# Replacements in a minibinder against a MarR family regulator

The starting design is an 89-residue helical minibinder, modelled with helices 1, 2 and 4 against a MarR family transcriptional regulator from Halobacteriales. Every structure and binding outcome here is computed, and none is measured.

Target: MASNSTGTPRLPPLAQDSLDALSAALPVNESFNYDHAYTILADEEDLSQPAADDIIERLLLRGHLYEVDGELRLTEWAQASE

Starting binder: SNPFLVEALFETQRSILIAIRGAPKAEDPKAAEQEIEALFARQRELMVQMSEEDVEIVLDRLRDEGYIFPNLAENMMQLYKLVKREAAQ

Modelled complex:
């Protein structure tokens, strides 16, 4: 039985801004490591590594990022904001 | 309206979400990556053939069943519009 999404909030503004920054900086069909993501978020959003790590975890839980073999990729729909 | 394309896109999107949730623990990471890439390609192929109205039906059903969130639906609609624009070129 699938869960109802009622009451599930949109991404917080900082997480949405962070997703936009990653989407603008990273290629559609290529894996990137966590260090690359941290660098982008530090440069574009002034996030410390712990803050960036929290944002990345939120994006993973919401399906905007996924992890394969220890590296990250953007989903196709995360890239569409370009 | 094409109910077969609606059903196909709904199932494809559901499969993508299931696959990305399983990918971090995959026994064969290369196979998991290839499955996800194939599902994304399938999604684009279906979207090219669909009306905006039918894509909205799919997104509404996915949201109602708890598979997507409001801003994810907005991003998926933007993907559809990009796919249609590129196909028209």
């Amino acid at each position: 039985m699938a869960s109802n999404s009622t009451g599930t909030p949109r991404l917080p503004p900082l997480a949405q801004d962070s997703l936009d920054a990653l989407s603008a900086a990273l290629p559609v069909n290529e894996s990137f490591n966590y260090d690359h993501a941290y660098t982008i978020l530090a440069d574009e959003e002034d996030l410390s590594q712990p803050a960036a790590d929290d944002i990345i975890e939120r994006l993973l839980l919401r399906g905007h990022l996924y992890e394969v073999d220890g590296e990250l990729r953007l989903t196709e729909w995360a890239q569409a904001s370009e | 309206s094409n109910p077969f394309l609606v059903e196909a896109l709904f199932e494809t999107q559901r499969s993508i979400l299931i696959a990305i949730r399983g990918a971090p623990k995959a026994e064969d990471p290369k196979a998991a990556e290839q499955e996800i890439e194939a599902l994304f390609a399938r999604q684009r192929e279906l979207m090219v053939q669909m009306s905006e109205e039918d894509v909205e039906i799919v997104l509404d059903r996915l949201r109602d069943e708890g598979y997507i969130f409001p801003n994810l639906a907005e991003n998926m609609m933007q993907l559809y519009k990009l796919v249609k624009r590129e196909a028209a070129q």

Binder residues I16, L17, F40, L72, M76 and L79 gather around target W77, while binder I20 and I36 lean on target Y66. Salt bridges reach target R10, R73 and E76. Each variant below alters the binder and is compared with the incumbent, the best design so far.

## P24->H and G66->H

Both are loop residues: P24 grazes target E67, and G66 has no steady target partner. This variant will presumably bind far more weakly than the incumbent. No reliable pose emerges. Proline and glycine often shape turns, so either loss could disturb the fold.

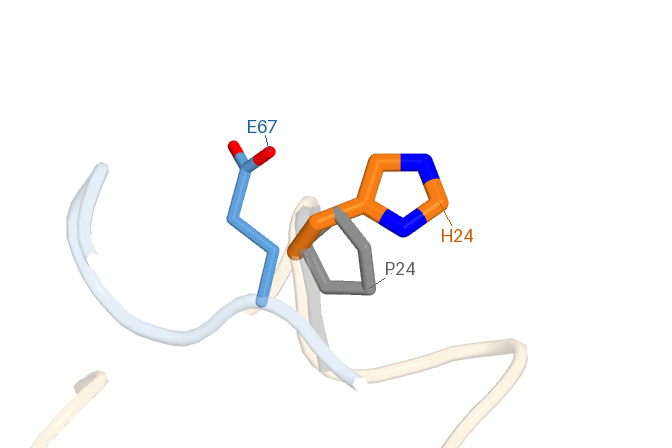
P24->H overlaid on the incumbent's pose near target E67, with the old side chain gray, the new one orange and target residues blue. In every panel, a dashed line is a polar contact in that particular model; some don't hold up in repeat predictions, and the text doesn't count them.

## D64->T

D64, in helix 3, makes no lasting contact with the target. Under this replacement, predicted affinity drops sharply. The binder cannot be placed with confidence, perhaps because aspartate supports its own structure here.

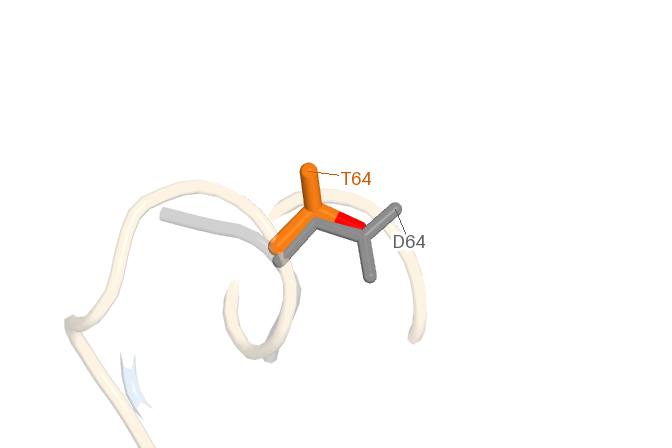
D64->T overlaid on the incumbent's pose, with no target residue close enough to draw.

## A23->E

A23, in helix 1, lightly brushes target E67 and V68. Modelled binding after A23->E is far worse than the incumbent's. No clear pose results, but a larger, acidic side chain could crowd the target's strand and repel its E67.

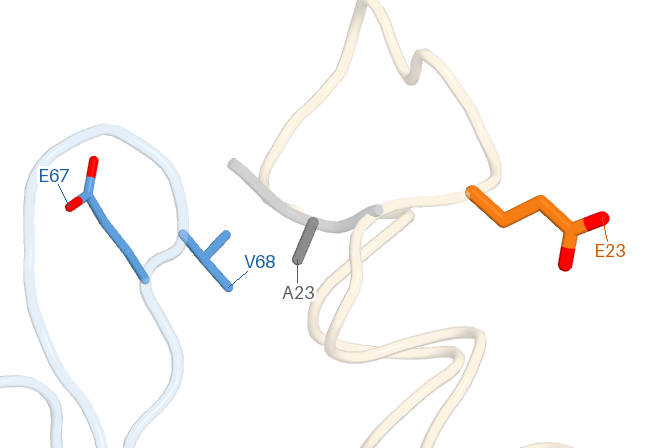
A23->E overlaid on the incumbent's pose beside target E67 and V68.

## E37->A and R44->D

In helix 2, E37 forms a salt bridge with target R73, and R44 forms one with target E76. The computed outcome is a less stable complex. Its geometry is uncertain. Placing an acid opposite target E76 looks unfavorable, though the two replacements cannot be judged separately.

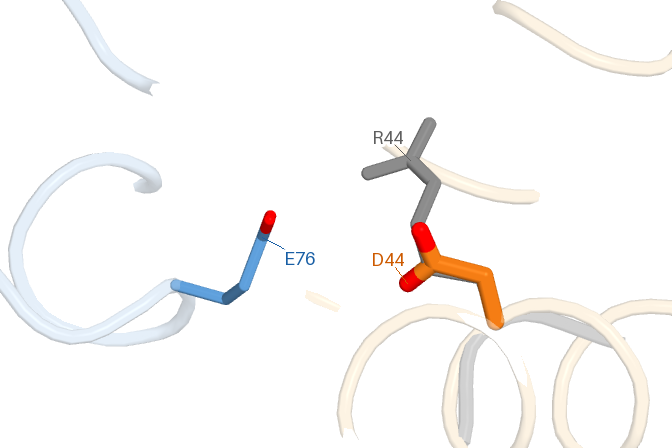
R44->D overlaid on the incumbent's pose near target E76.

## E37->W

Consider trading E37, the partner of target R73, for tryptophan, which is predicted to worsen binding greatly. There is no dependable pose; the bulky indole may fit this polar spot poorly.

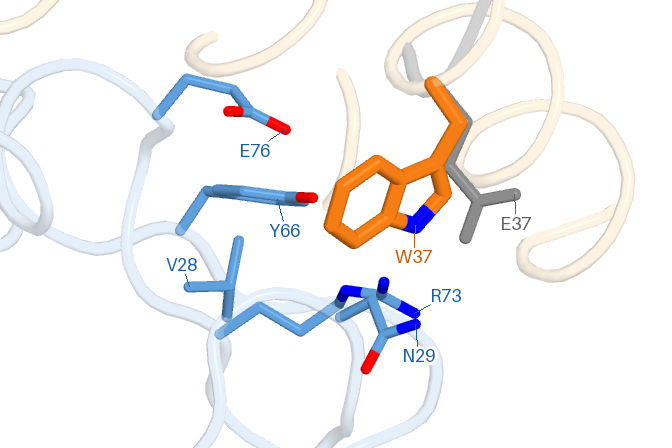
E37->W overlaid on the incumbent's pose near target Y66, R73 and E76.

## Q78->N

Q78, in helix 4, only just reaches target A80. The variant is expected to bind more strongly, and it becomes the incumbent. N78 rests against target A80, while binder N71 gains contact with target R10 and a hydrogen bond to the backbone of target L11. Binder F69 loses target T8. The shorter amide may let helix 4 settle more snugly.

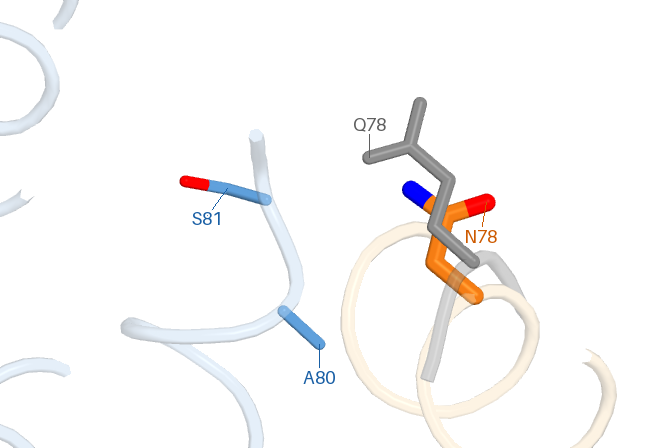
Q78->N beside target A80 and S81.

## D64->N

D64, with no steady target partner, becomes its neutral amide. Computed affinity falls steeply, and the pose is unresolved. Interface contacts do not explain this, but the similar result with threonine suggests that the charge matters within the binder.

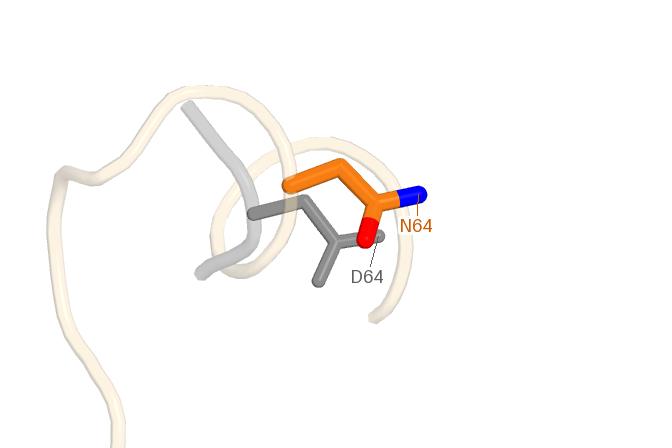
D64->N overlaid on the incumbent's pose, with no target residue within drawing range.

## F69->I and L72->K

Loop residue F69 lies against target R62, and L72 in helix 4 against target W77. Predicted binding after both replacements is far worse than the incumbent's. No convincing pose remains. Burying lysine beside tryptophan could be costly, as could losing the phenyl ring.

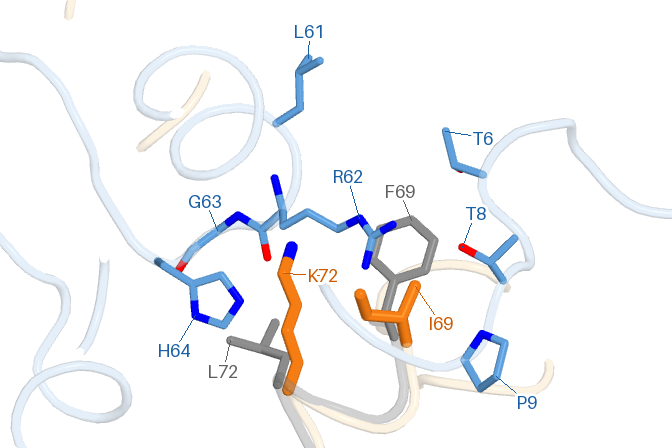
F69->I and L72->K overlaid on the incumbent's pose near target P9, R62, G63 and H64.

## E33->D

In the incumbent, E33 of helix 2 touches target V68. Shortening it strongly destabilizes the modelled complex, leaving no trustworthy pose. Since the charge is kept, lost reach or aspartate's lower helix propensity may be responsible.

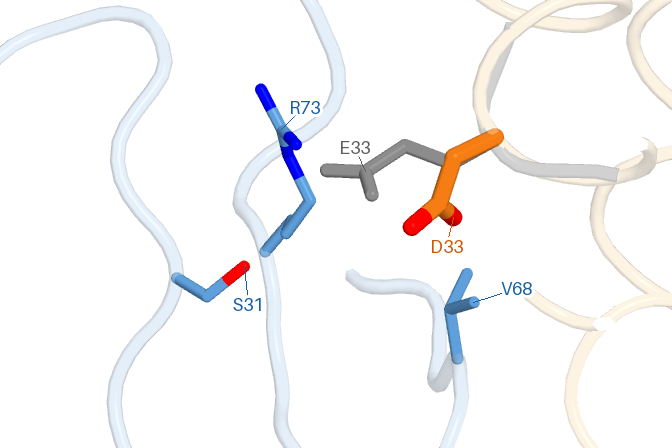
E33->D overlaid on the incumbent's pose near target S31, V68 and R73.

## E37->Q

Consider making E37, still paired with target R73, a neutral amide. This improves predicted binding and is carried forward. Q37 hydrogen-bonds to target Y66, as binder E33 now does too. The position seems to suit a slender polar side chain without needing a charge.

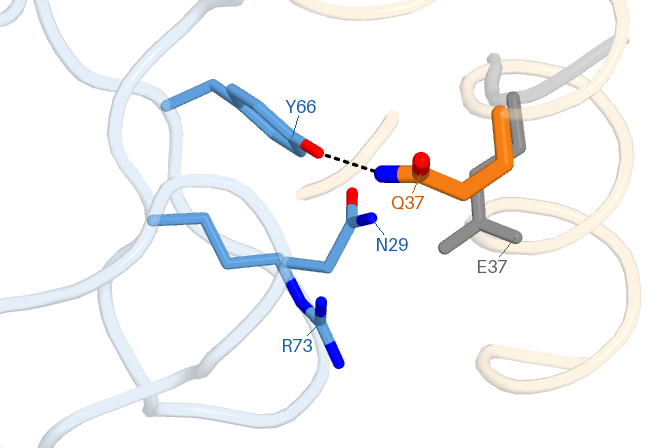
E37->Q with target N29, Y66 and R73.

## E74->A

E74, in helix 4, forms a salt bridge with target R10. The alanine variant will presumably bind on par with the incumbent, which stays. A74 has no steady contact, so the bridge probably contributes little, as is common for ion pairs exposed to water.

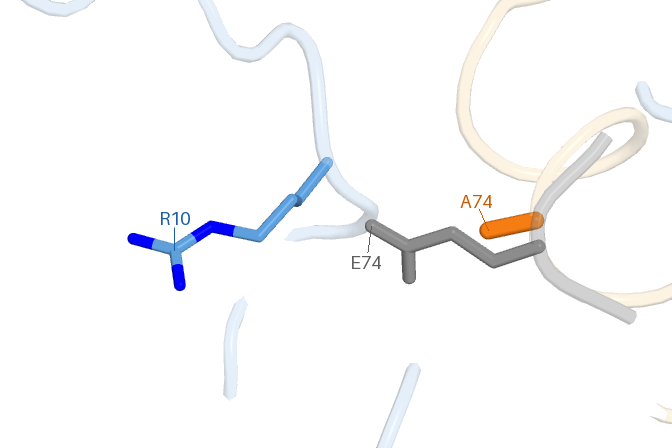
E74->A near target R10.

## A23->E, with Q37 and N78 in place

A23 still skims target E67 and V68. Under A23->E, expected affinity moves far downward. Again no reliable pose emerges, consistent with crowding or repulsion that the intervening replacements do not relieve.

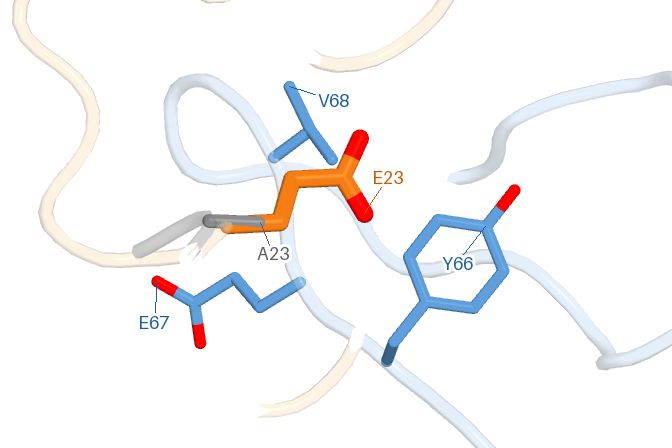
A23->E overlaid on the incumbent's pose beside target Y66, E67 and V68.

## F40->Y

F40, in helix 2, nestles among target Y66, T75, E76 and W77. Computed binding after F40->Y is far worse than the incumbent's. The pose is uncertain; the added hydroxyl may lack either room or a hydrogen-bond partner.

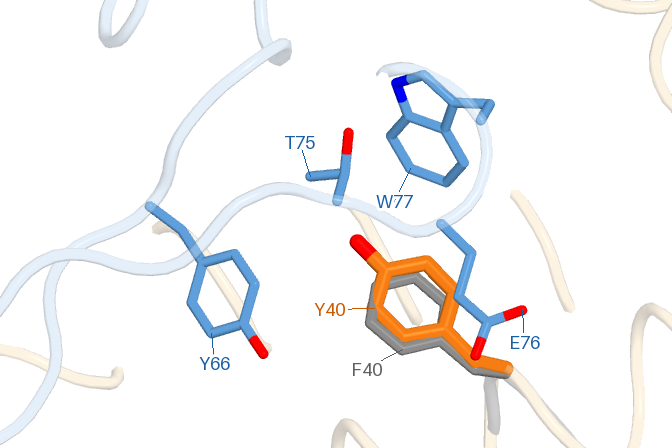
F40->Y overlaid on the incumbent's pose among target Y66, T75, E76 and W77.

## R63->L and N71->D

R63, in helix 3, has no regular target contact. N71, early in helix 4, touches target R10 and L11 and hydrogen-bonds to the latter's backbone. The predicted outcome is a much more stable complex, and this variant becomes the incumbent.

D71 stays against target L11, forms a salt bridge with target R62, and both touches and hydrogen-bonds to target H64. Binder L72 also meets that histidine, and binder Q43 gains a hydrogen bond to target W77. Meanwhile binder Q13 loses target W77, and binder F40 loses target Y66. The carboxylate's new partners offer a plausible explanation, but L63, though it has no steady target contact, could help through the fold.

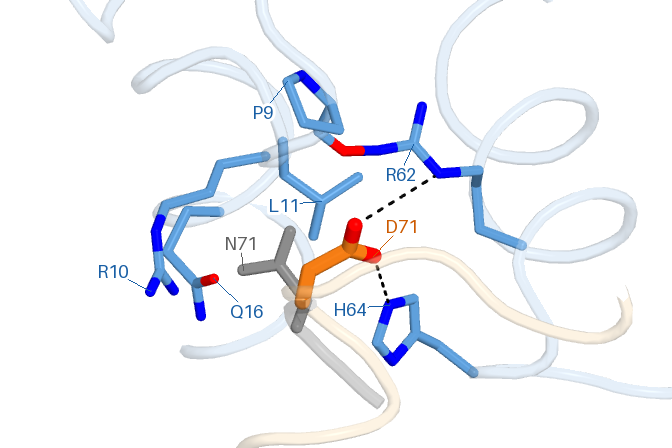
N71->D among target P9, R10, L11, Q16, R62 and H64.

## N78->Y

Consider tyrosine in place of N78, which rests on target A80. This tends to leave modelled binding alone, so N78 stays. Y78 reaches both target A80 and S81, while binder F40 loses target T75, and the gain and loss may cancel.

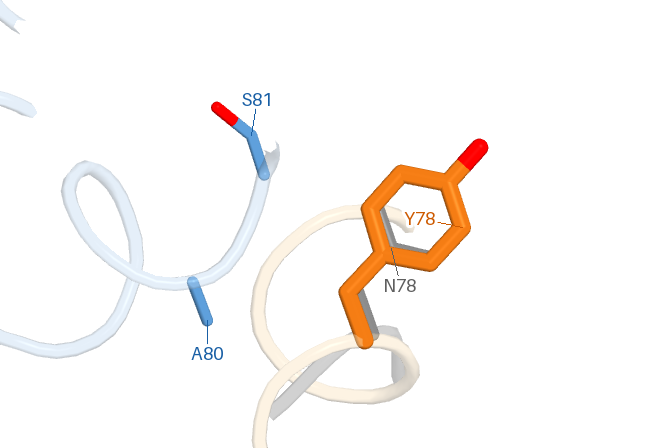
N78->Y beside target A80 and S81.

## I16->V and F40->L

I16, in helix 1, touches target W77, and F40 covers target T75, E76 and W77. The double variant is expected to bind far more weakly than the incumbent. Both smaller residues still meet target W77, but L40 loses the other two partners, although binder R44 now lies against target E76. Looser packing is a likely cause, with each replacement's share unknown.

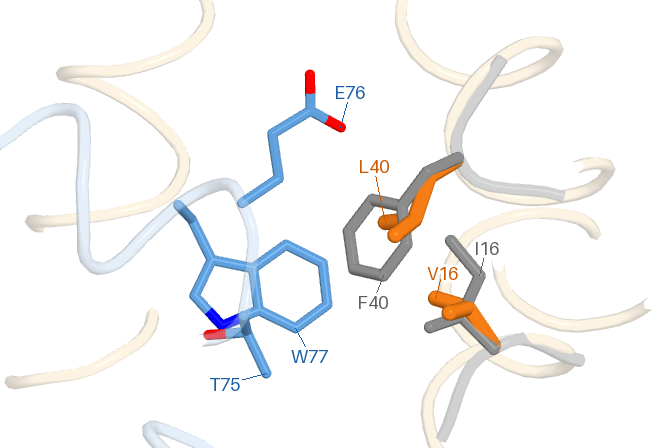
I16->V and F40->L near target T75, E76 and W77.

## The resulting design and what the target wants

The best design overall carries E37->Q, R63->L, N71->D and Q78->N. Its interface is confidently modelled, and it is predicted to bind far better than the start.

Final binder: SNPFLVEALFETQRSILIAIRGAPKAEDPKAAEQEIQALFARQRELMVQMSEEDVEIVLDRLLDEGYIFPDLAENMMNLYKLVKREAAQ

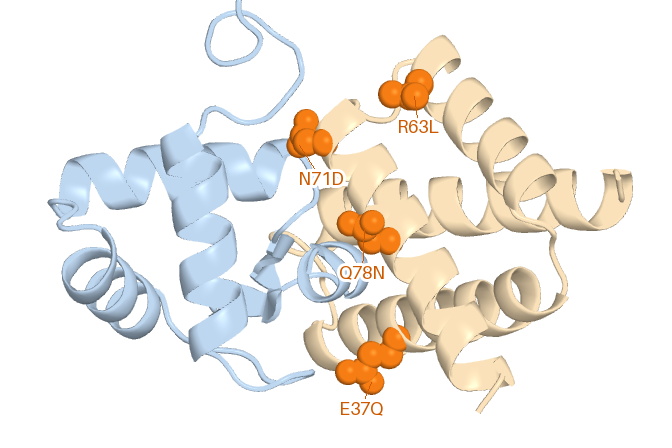
The whole final complex, with the target pale blue, the binder pale orange and side chains that differ from the start as orange spheres.

The predictions favor a hydrophobic cradle for target W77, built from binder I16, L17, F40, L72, M76 and L79, with phenylalanine preferred at 40. Binder I20 and I36 cover target Y66, and binder F69 lies against target P9 and R62.

Around that core, they favor well-matched polar groups on the binder: aspartate at 71 facing target R62 and H64 (tested only alongside L63), glutamate at 33 reaching target Y66 and R73, and arginine at 44 opposite target E76. Glutamine is preferred at binder position 37, although its hydrogen bond does not persist in the final model. The edge is more forgiving, accepting asparagine or tyrosine at 78 and alanine at 74.

On the binder, the predictions argue against glutamate at 23, aspartate at 33, tryptophan at 37 and tyrosine at 40. Paired replacements also caution against shrinking or charging the cradle and against altering the loop residues P24 and G66 together. Binder D64 is worth keeping too, even though it has no steady contact with the target.